# Minibinder variants against RlpA

The target is the endolytic peptidoglycan transglycosylase RlpA from Ramlibacter cellulosilyticus.

Target sequence: MFMAFAAAQPLPDASTEQAQQVPSELGRGKATWYGAKFHGRRTSSGERFDMHAFTAAHETLPFGTLVRVRNPANGREVVVRINDRAPRLRDRIIDLSRAAASALGFVKAGQAQVVLVER

Starting binder sequence: QEEEEDEDYDYDYEEDDFKNIPRYLRNLQYDAEQFLRILLQMMEDGDDEDVEDALDHFRDMTKYIRKQARKFAAAAEEEEEEEEEEQ

All structures and outcomes here are computed predictions, and none has been verified by measurement.

## 1. E49D

For E49D, the predicted outcome is essentially no change in affinity. E49, on binder helix 2, forms a salt bridge with target K108, whereas the shorter aspartate makes no lasting contact. That bridge appears dispensable in this setting. The starting design remains the incumbent.

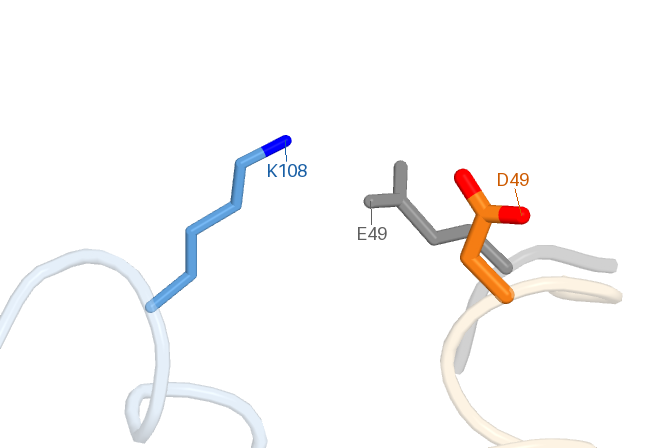
E49D beside target K108, with the old side chain in gray, the new one in orange and the target in blue. Each close-up shows one of several predicted models, with close polar atoms joined by dashes; the discussion ignores those that don't recur across predictions.

## 2. R37E/D50T

R37E/D50T hurts modelled binding. Binder D50, on helix 2, lies against target R76 and pairs with its charge, while R37 on helix 1 has no regular partner. Threonine cannot keep that salt bridge, but the variant cannot be placed reliably on the target, so neither swap can be singled out. The incumbent stays.

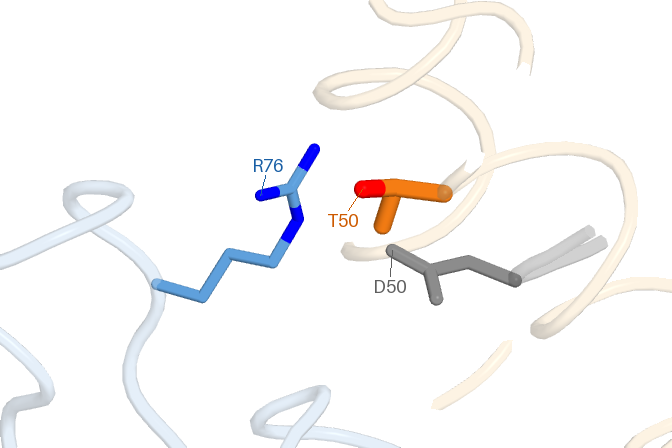
D50T on the binder, shown with target R76.

## 3. D53E/D60E

D53E/D60E is predicted to improve binding. Both swaps lengthen an acidic side chain on helix 2. Binder E53 keeps the salt bridge to target R98 and rests against target S102, where aspartate made a hydrogen bond. E60 still meets target H52, and binder I38 gains contact with target F54.

The extra reach may let the acids meet their partners more comfortably, though their separate contributions are unknown. This variant becomes the incumbent.

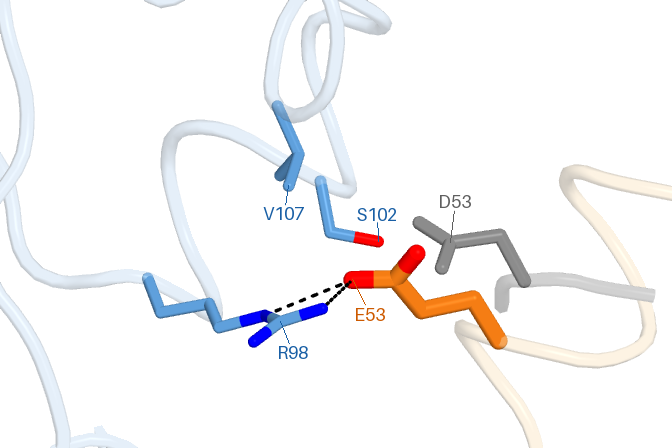
D53E with target R98, S102 and V107.

## 4. D31A/H57M

D31A/H57M likely disfavors complex formation strongly. In the incumbent, D31 on helix 1 touches target F54 and hydrogen-bonds to its backbone. H57 on helix 2 hydrogen-bonds to target H52 and lies against R98 and A99. The swaps remove both polar groups, and no dependable arrangement of the complex emerges. Loosening both helices at once may be the cause. Neither swap is kept.

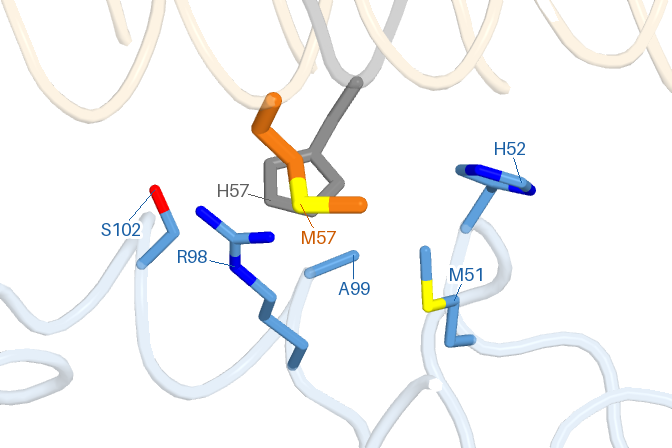
H57M among target M51, H52, R98, A99 and S102.

## 5. H57F

With H57F, the binder is expected to bind much more tightly. Phenylalanine gives up the hydrogen bond to target H52 but covers a wider patch, made of target M51, H52, R98, A99 and S102. This suggests that the site rewards nonpolar coverage more than that hydrogen bond.

Elsewhere, binder Y24 gains a hydrogen bond to target D50, and binder L28 reaches target H52. Some contacts lapse, including the bridge from binder E49 to target K108. H57F joins the incumbent.

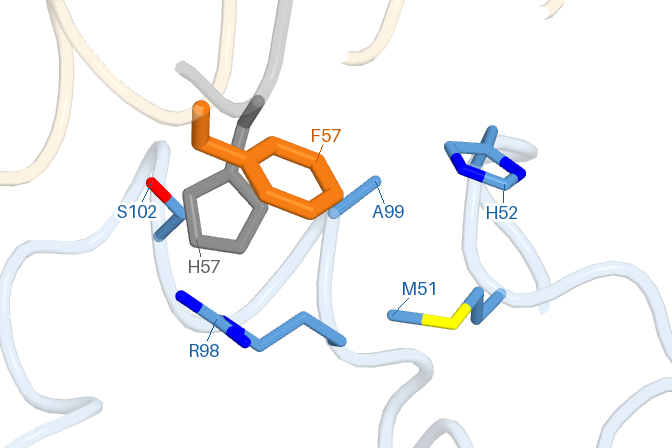
H57F with target M51, H52, R98, A99 and S102, the old binder overlaid on the new pose.

## 6. D31A/R59K

For D31A/R59K, the prediction is a loss of affinity. Binder A31 still touches target A53 and F54 but cannot hydrogen-bond to the F54 backbone, and binder D50 loses contact with target G105. Position 59 on helix 2 does not engage the target with either side chain, so the missing hydrogen bond is the likelier explanation. The incumbent is unchanged.

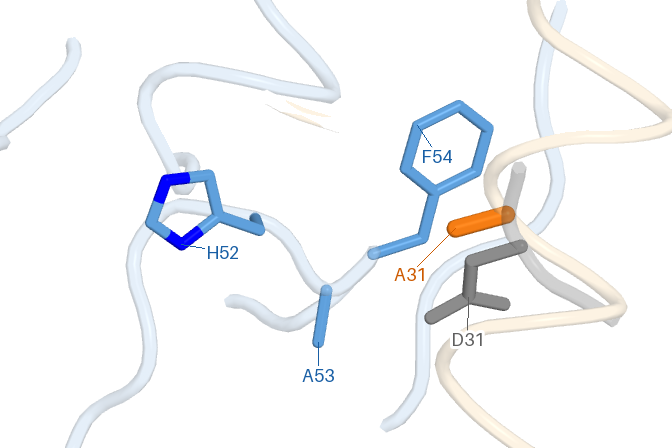
D31A beside target H52, A53 and F54.

## 7. E15P/F57M

In the model, E15P/F57M hurts binding. Binder M57 meets the same target residues as phenylalanine, and position 15 has no lasting contact before or after. The binder shifts, bringing its Y13 against target G40, R48 and the backbone of F49.

Proline may disturb helix 1, or methionine may fill the patch less well, but the contacts do not settle the matter. Both swaps are dropped.

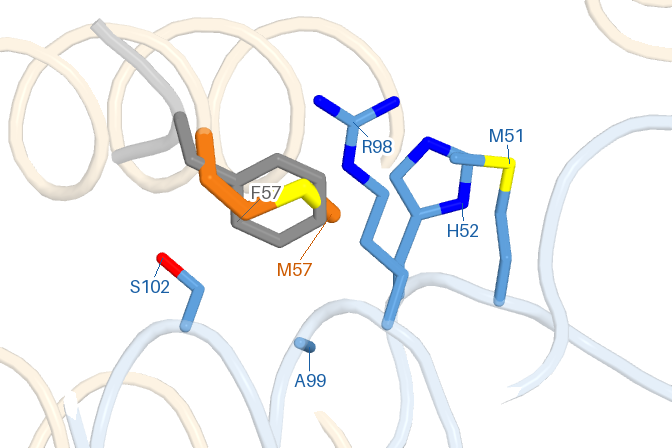
F57M among target M51, H52, R98, A99 and S102.

## 8. D50Q/V51A/F57M

D50Q/V51A/F57M improves computed binding. Binder position 50 trades its salt bridge with target R76 for a hydrogen bond to target N74, a pairing that suits glutamine's amide, and stays against target G105. Binder position 51, also on helix 2, has no regular partner either way. M57 covers the earlier patch except for target M51, and binder M61 gains target A99.

F57M has now appeared in both a loss and a gain, so the accompanying swaps evidently matter, with Q50 a plausible contributor. All three enter the incumbent.

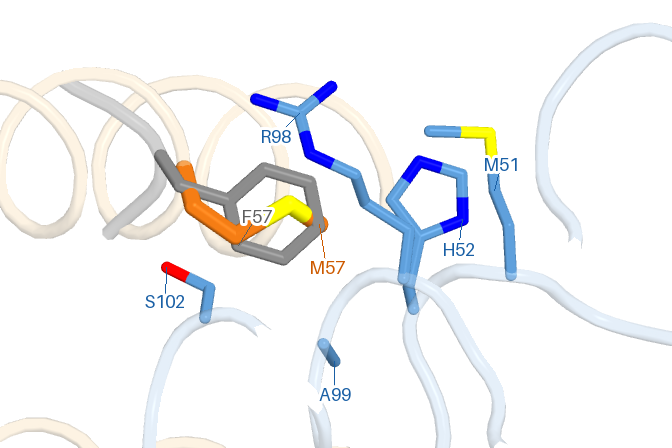
F57M shown against target M51, H52, R98, A99 and S102.

## 9. D17Y/F35L

D17Y/F35L likely favors complex formation. Both positions lie on helix 1. Y17 gives up a salt bridge to target R48 and finds no replacement. The smaller L35 keeps target S102 and A103 but no longer reaches F54 or A99. As the binder repositions, its E60 gains a hydrogen bond to target H52 and its M42 leaves target A103.

Leucine may let the helices settle better, although these mostly lost contacts do not readily explain a gain. This variant is the new incumbent.

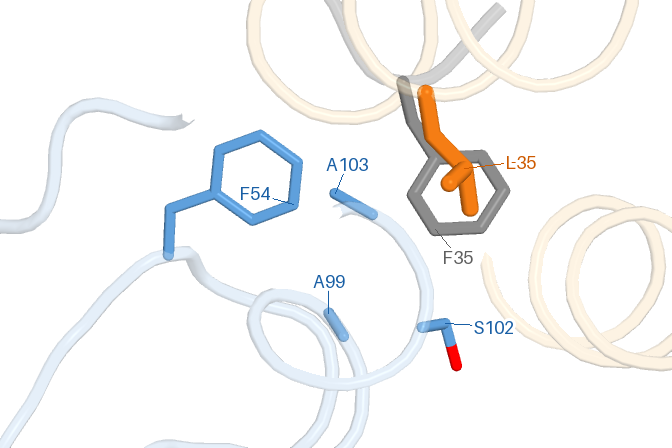
F35L with target F54, A99, S102 and A103.

## 10. E2F

With E2F, the binder is expected to bind about as tightly as before. E2, in the binder's N-terminal loop, only grazes target W33 and K37, and phenylalanine makes no persistent contact. The pose moves, but this position seems to contribute little. The incumbent stands.

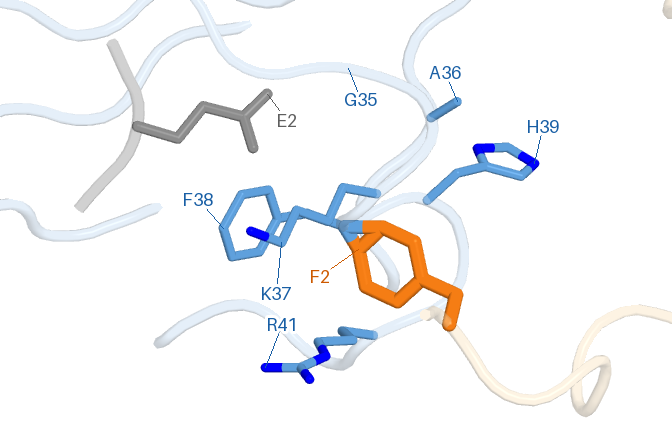
E2F near target K37, F38, H39 and R41, the old binder overlaid on the new pose.

## 11. L35M/E53D

The predicted outcome of L35M/E53D is a loss of affinity. Binder M35 adds contact with target F54, and D53 keeps the salt bridge to target R98 and the hydrogen bond to S102. However, the binder shifts. Despite some new contacts, its Y24 and Q50 lose hydrogen bonds to target D50 and N74 respectively, and its L28 leaves target H52.

A shorter acid may hold R98 only at a cost to the fit elsewhere, though M35 could also drive the movement. Neither swap is carried forward.

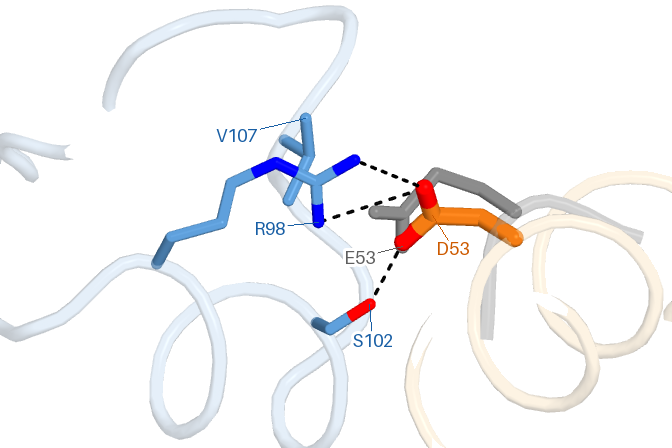
E53D with target R98, S102 and V107.

## 12. E5D/Y64W

E5D/Y64W neither helps nor hurts predicted binding appreciably. Binder loop position 5 has no stable partner with either acid. On helix 2, W64 lies against target H39 and H52 as tyrosine did, and hydrogen-bonds to target D50. Binder E60 meanwhile loses its hold on H52, so the gain and loss may cancel. The incumbent is retained.

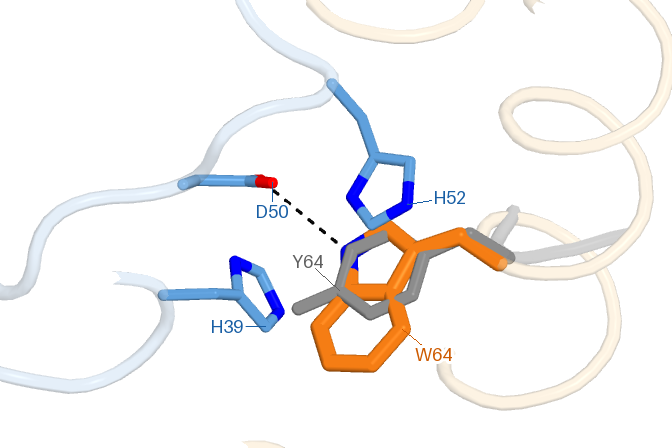
Y64W beside target H39, D50 and H52.

## 13. D6L/E53M

D6L/E53M sharply weakens modelled binding. Binder loop position 6 makes no lasting contact in either form. E53 pairs with target R98, hydrogen-bonds to S102 and touches V107, and methionine keeps none of this. The binder moves, separating its L28 from target H52, L35 from target S102 and Q50 from target N74.

Loss of the carboxylate is the likeliest cause, since a neutral chain of similar length cannot pair with arginine. The incumbent stays.

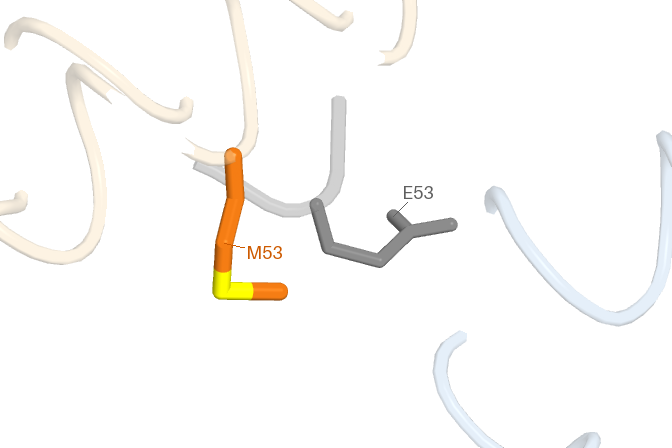
E53M, with the old binder overlaid on the new pose and no target residue close enough to draw.

## 14. E2D/D31M

E2D/D31M likely disfavors complex formation by a wide margin, and the model finds no convincing placement for the binder. Binder E2 only brushes the target and has already tolerated phenylalanine, so suspicion falls on D31M. Methionine cannot reproduce aspartate's hydrogen bond to the target F54 backbone, and its length may crowd the site. The variant is set aside.

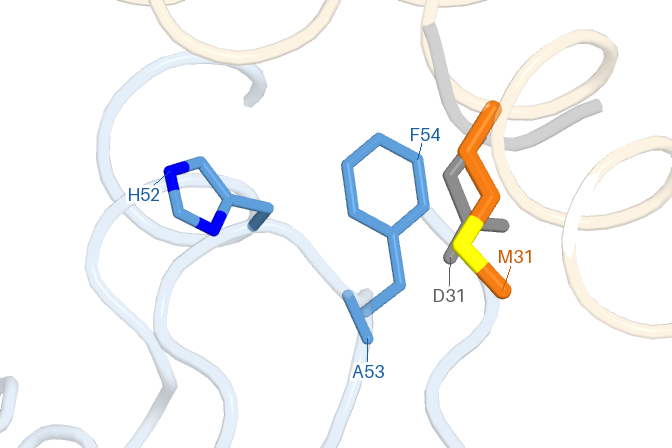
D31M beside target H52, A53 and F54.

## 15. Q41P/A54I

With Q41P/A54I, the binder is expected to bind far less tightly. In the incumbent, Q41 skims target R76 and A54 skims target S102, while the variant has no trustworthy bound structure. Proline could break helix 1, and branched isoleucine on helix 2 could be too bulky beside S102. Either might account for the result, and neither is kept.

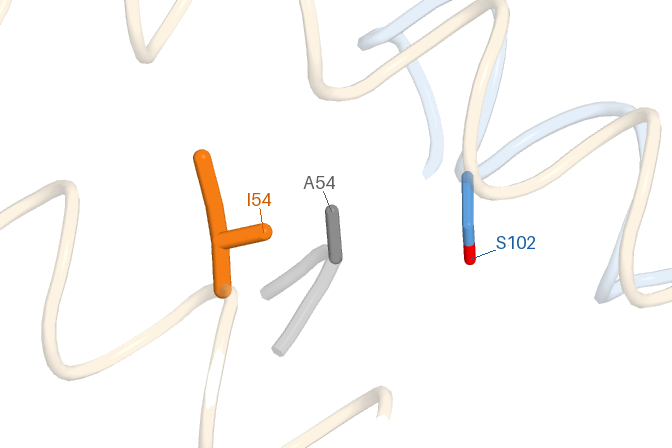
A54I beside target S102, the variant overlaid on the earlier design's pose.

## 16. L28Y/A54I/M57F

L28Y/A54I/M57F badly hurts computed binding and leaves the binder's placement uncertain. All three swaps add bulk near the target. In the incumbent, L28 on helix 1 meets target H52 and A53, while A54 and M57 both border target S102.

Phenylalanine at 57 was favorable in an earlier setting, whereas A54I now features in two large losses. Crowding at 54 is therefore plausible, although no variant isolates it. The incumbent holds.

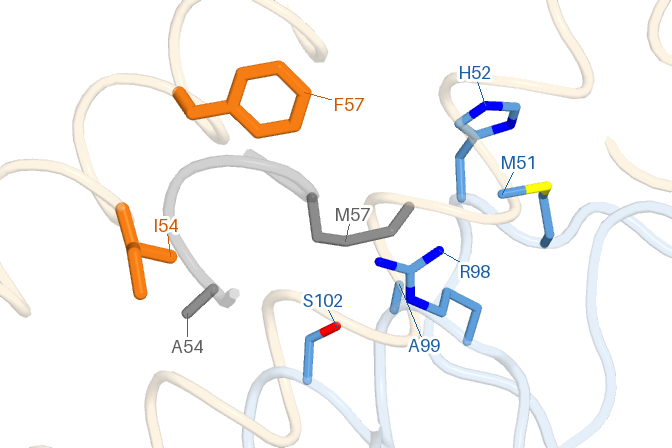
M57F and A54I with target M51, H52, R98, A99 and S102, the variant overlaid on the earlier design's pose.

## 17. D47E/E49H

D47E/E49H is predicted to weaken binding greatly. Binder E47, in the loop between the helices, retains the salt bridge to target R76, but H49 loses the one to target K108. The pose changes, and binder L28, L35 and Q50 lose their respective contacts with target H52, S102 and N74.

E49D gave up the K108 bridge without an evident penalty, so that loss alone is an incomplete explanation. Histidine itself or the longer loop side chain may unsettle the fit. Both swaps are discarded.

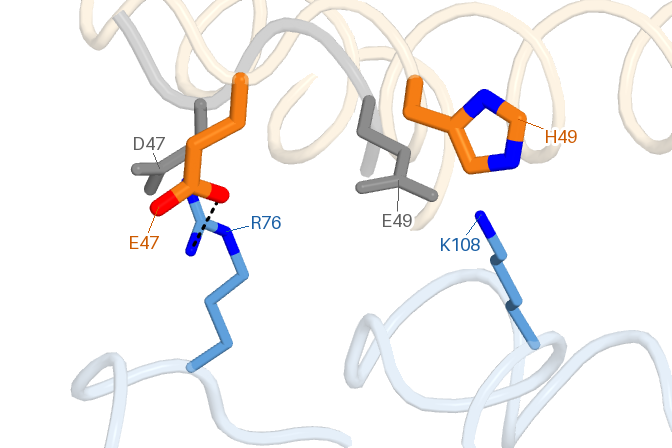
D47E and E49H with target R76 and K108.

## 18. Y9K

Y9K likely leaves complex formation about the same. Neither tyrosine nor lysine at this binder loop position holds on to the target, which may be why the added charge matters little even though the pose shifts. The incumbent remains.

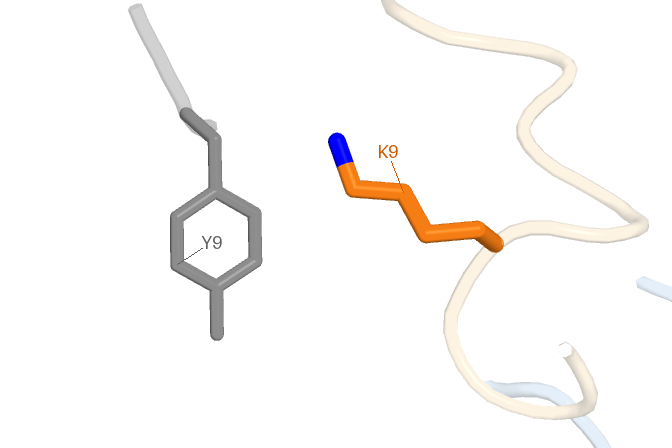
Y9K, with the old binder overlaid on the new pose and no target residue near enough to show.

## The resulting design

The best design overall is variant 9, which carries D17Y/F35L/D50Q/V51A/D53E/H57M/D60E relative to the start. It is predicted to bind far better than the starting binder, and its interface is modelled with confidence.

Final binder sequence: QEEEEDEDYDYDYEEDYFKNIPRYLRNLQYDAEQLLRILLQMMEDGDDEQAEEALDMFREMTKYIRKQARKFAAAAEEEEEEEEEEQ

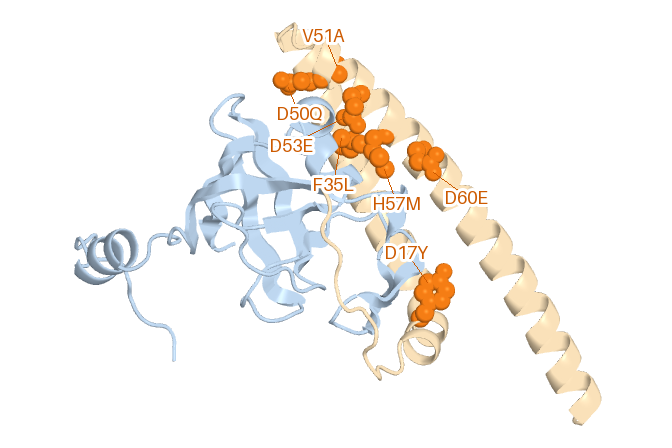
The whole final complex, with the target in pale blue, the binder in pale orange and side chains that differ from the start as orange spheres.

## What this target wants from a binder

The predictions favor a large nonpolar side chain at binder position 57, covering target M51, H52, R98, A99 and S102. Phenylalanine gives the only gain traced to a single swap, and methionine serves in the best design. Around it, binder L28, E60, M61 and Y64 gather at target H52, while L35 and I38 meet target A103. Tryptophan appears tolerated at 64.

Two acidic binder positions also appear to carry the interface: aspartate at 31, bonded to the target F54 backbone, and an acid at 53, preferably glutamate, paired with target R98 and S102. Both preferences are inferred from combined swaps. Further polar links join binder Y24 to target D50, Q50 to target N74, E14 to target R48, D45 and D47 to target R76, and E49 to target K108.

The predictions argue against nonpolar replacements at binder positions 31 and 53, and against the D47E/E49H pair. More tentatively, they disfavor bulk at 54 and proline within helix 1. Swaps in the binder's N-terminal loop seem to offer little.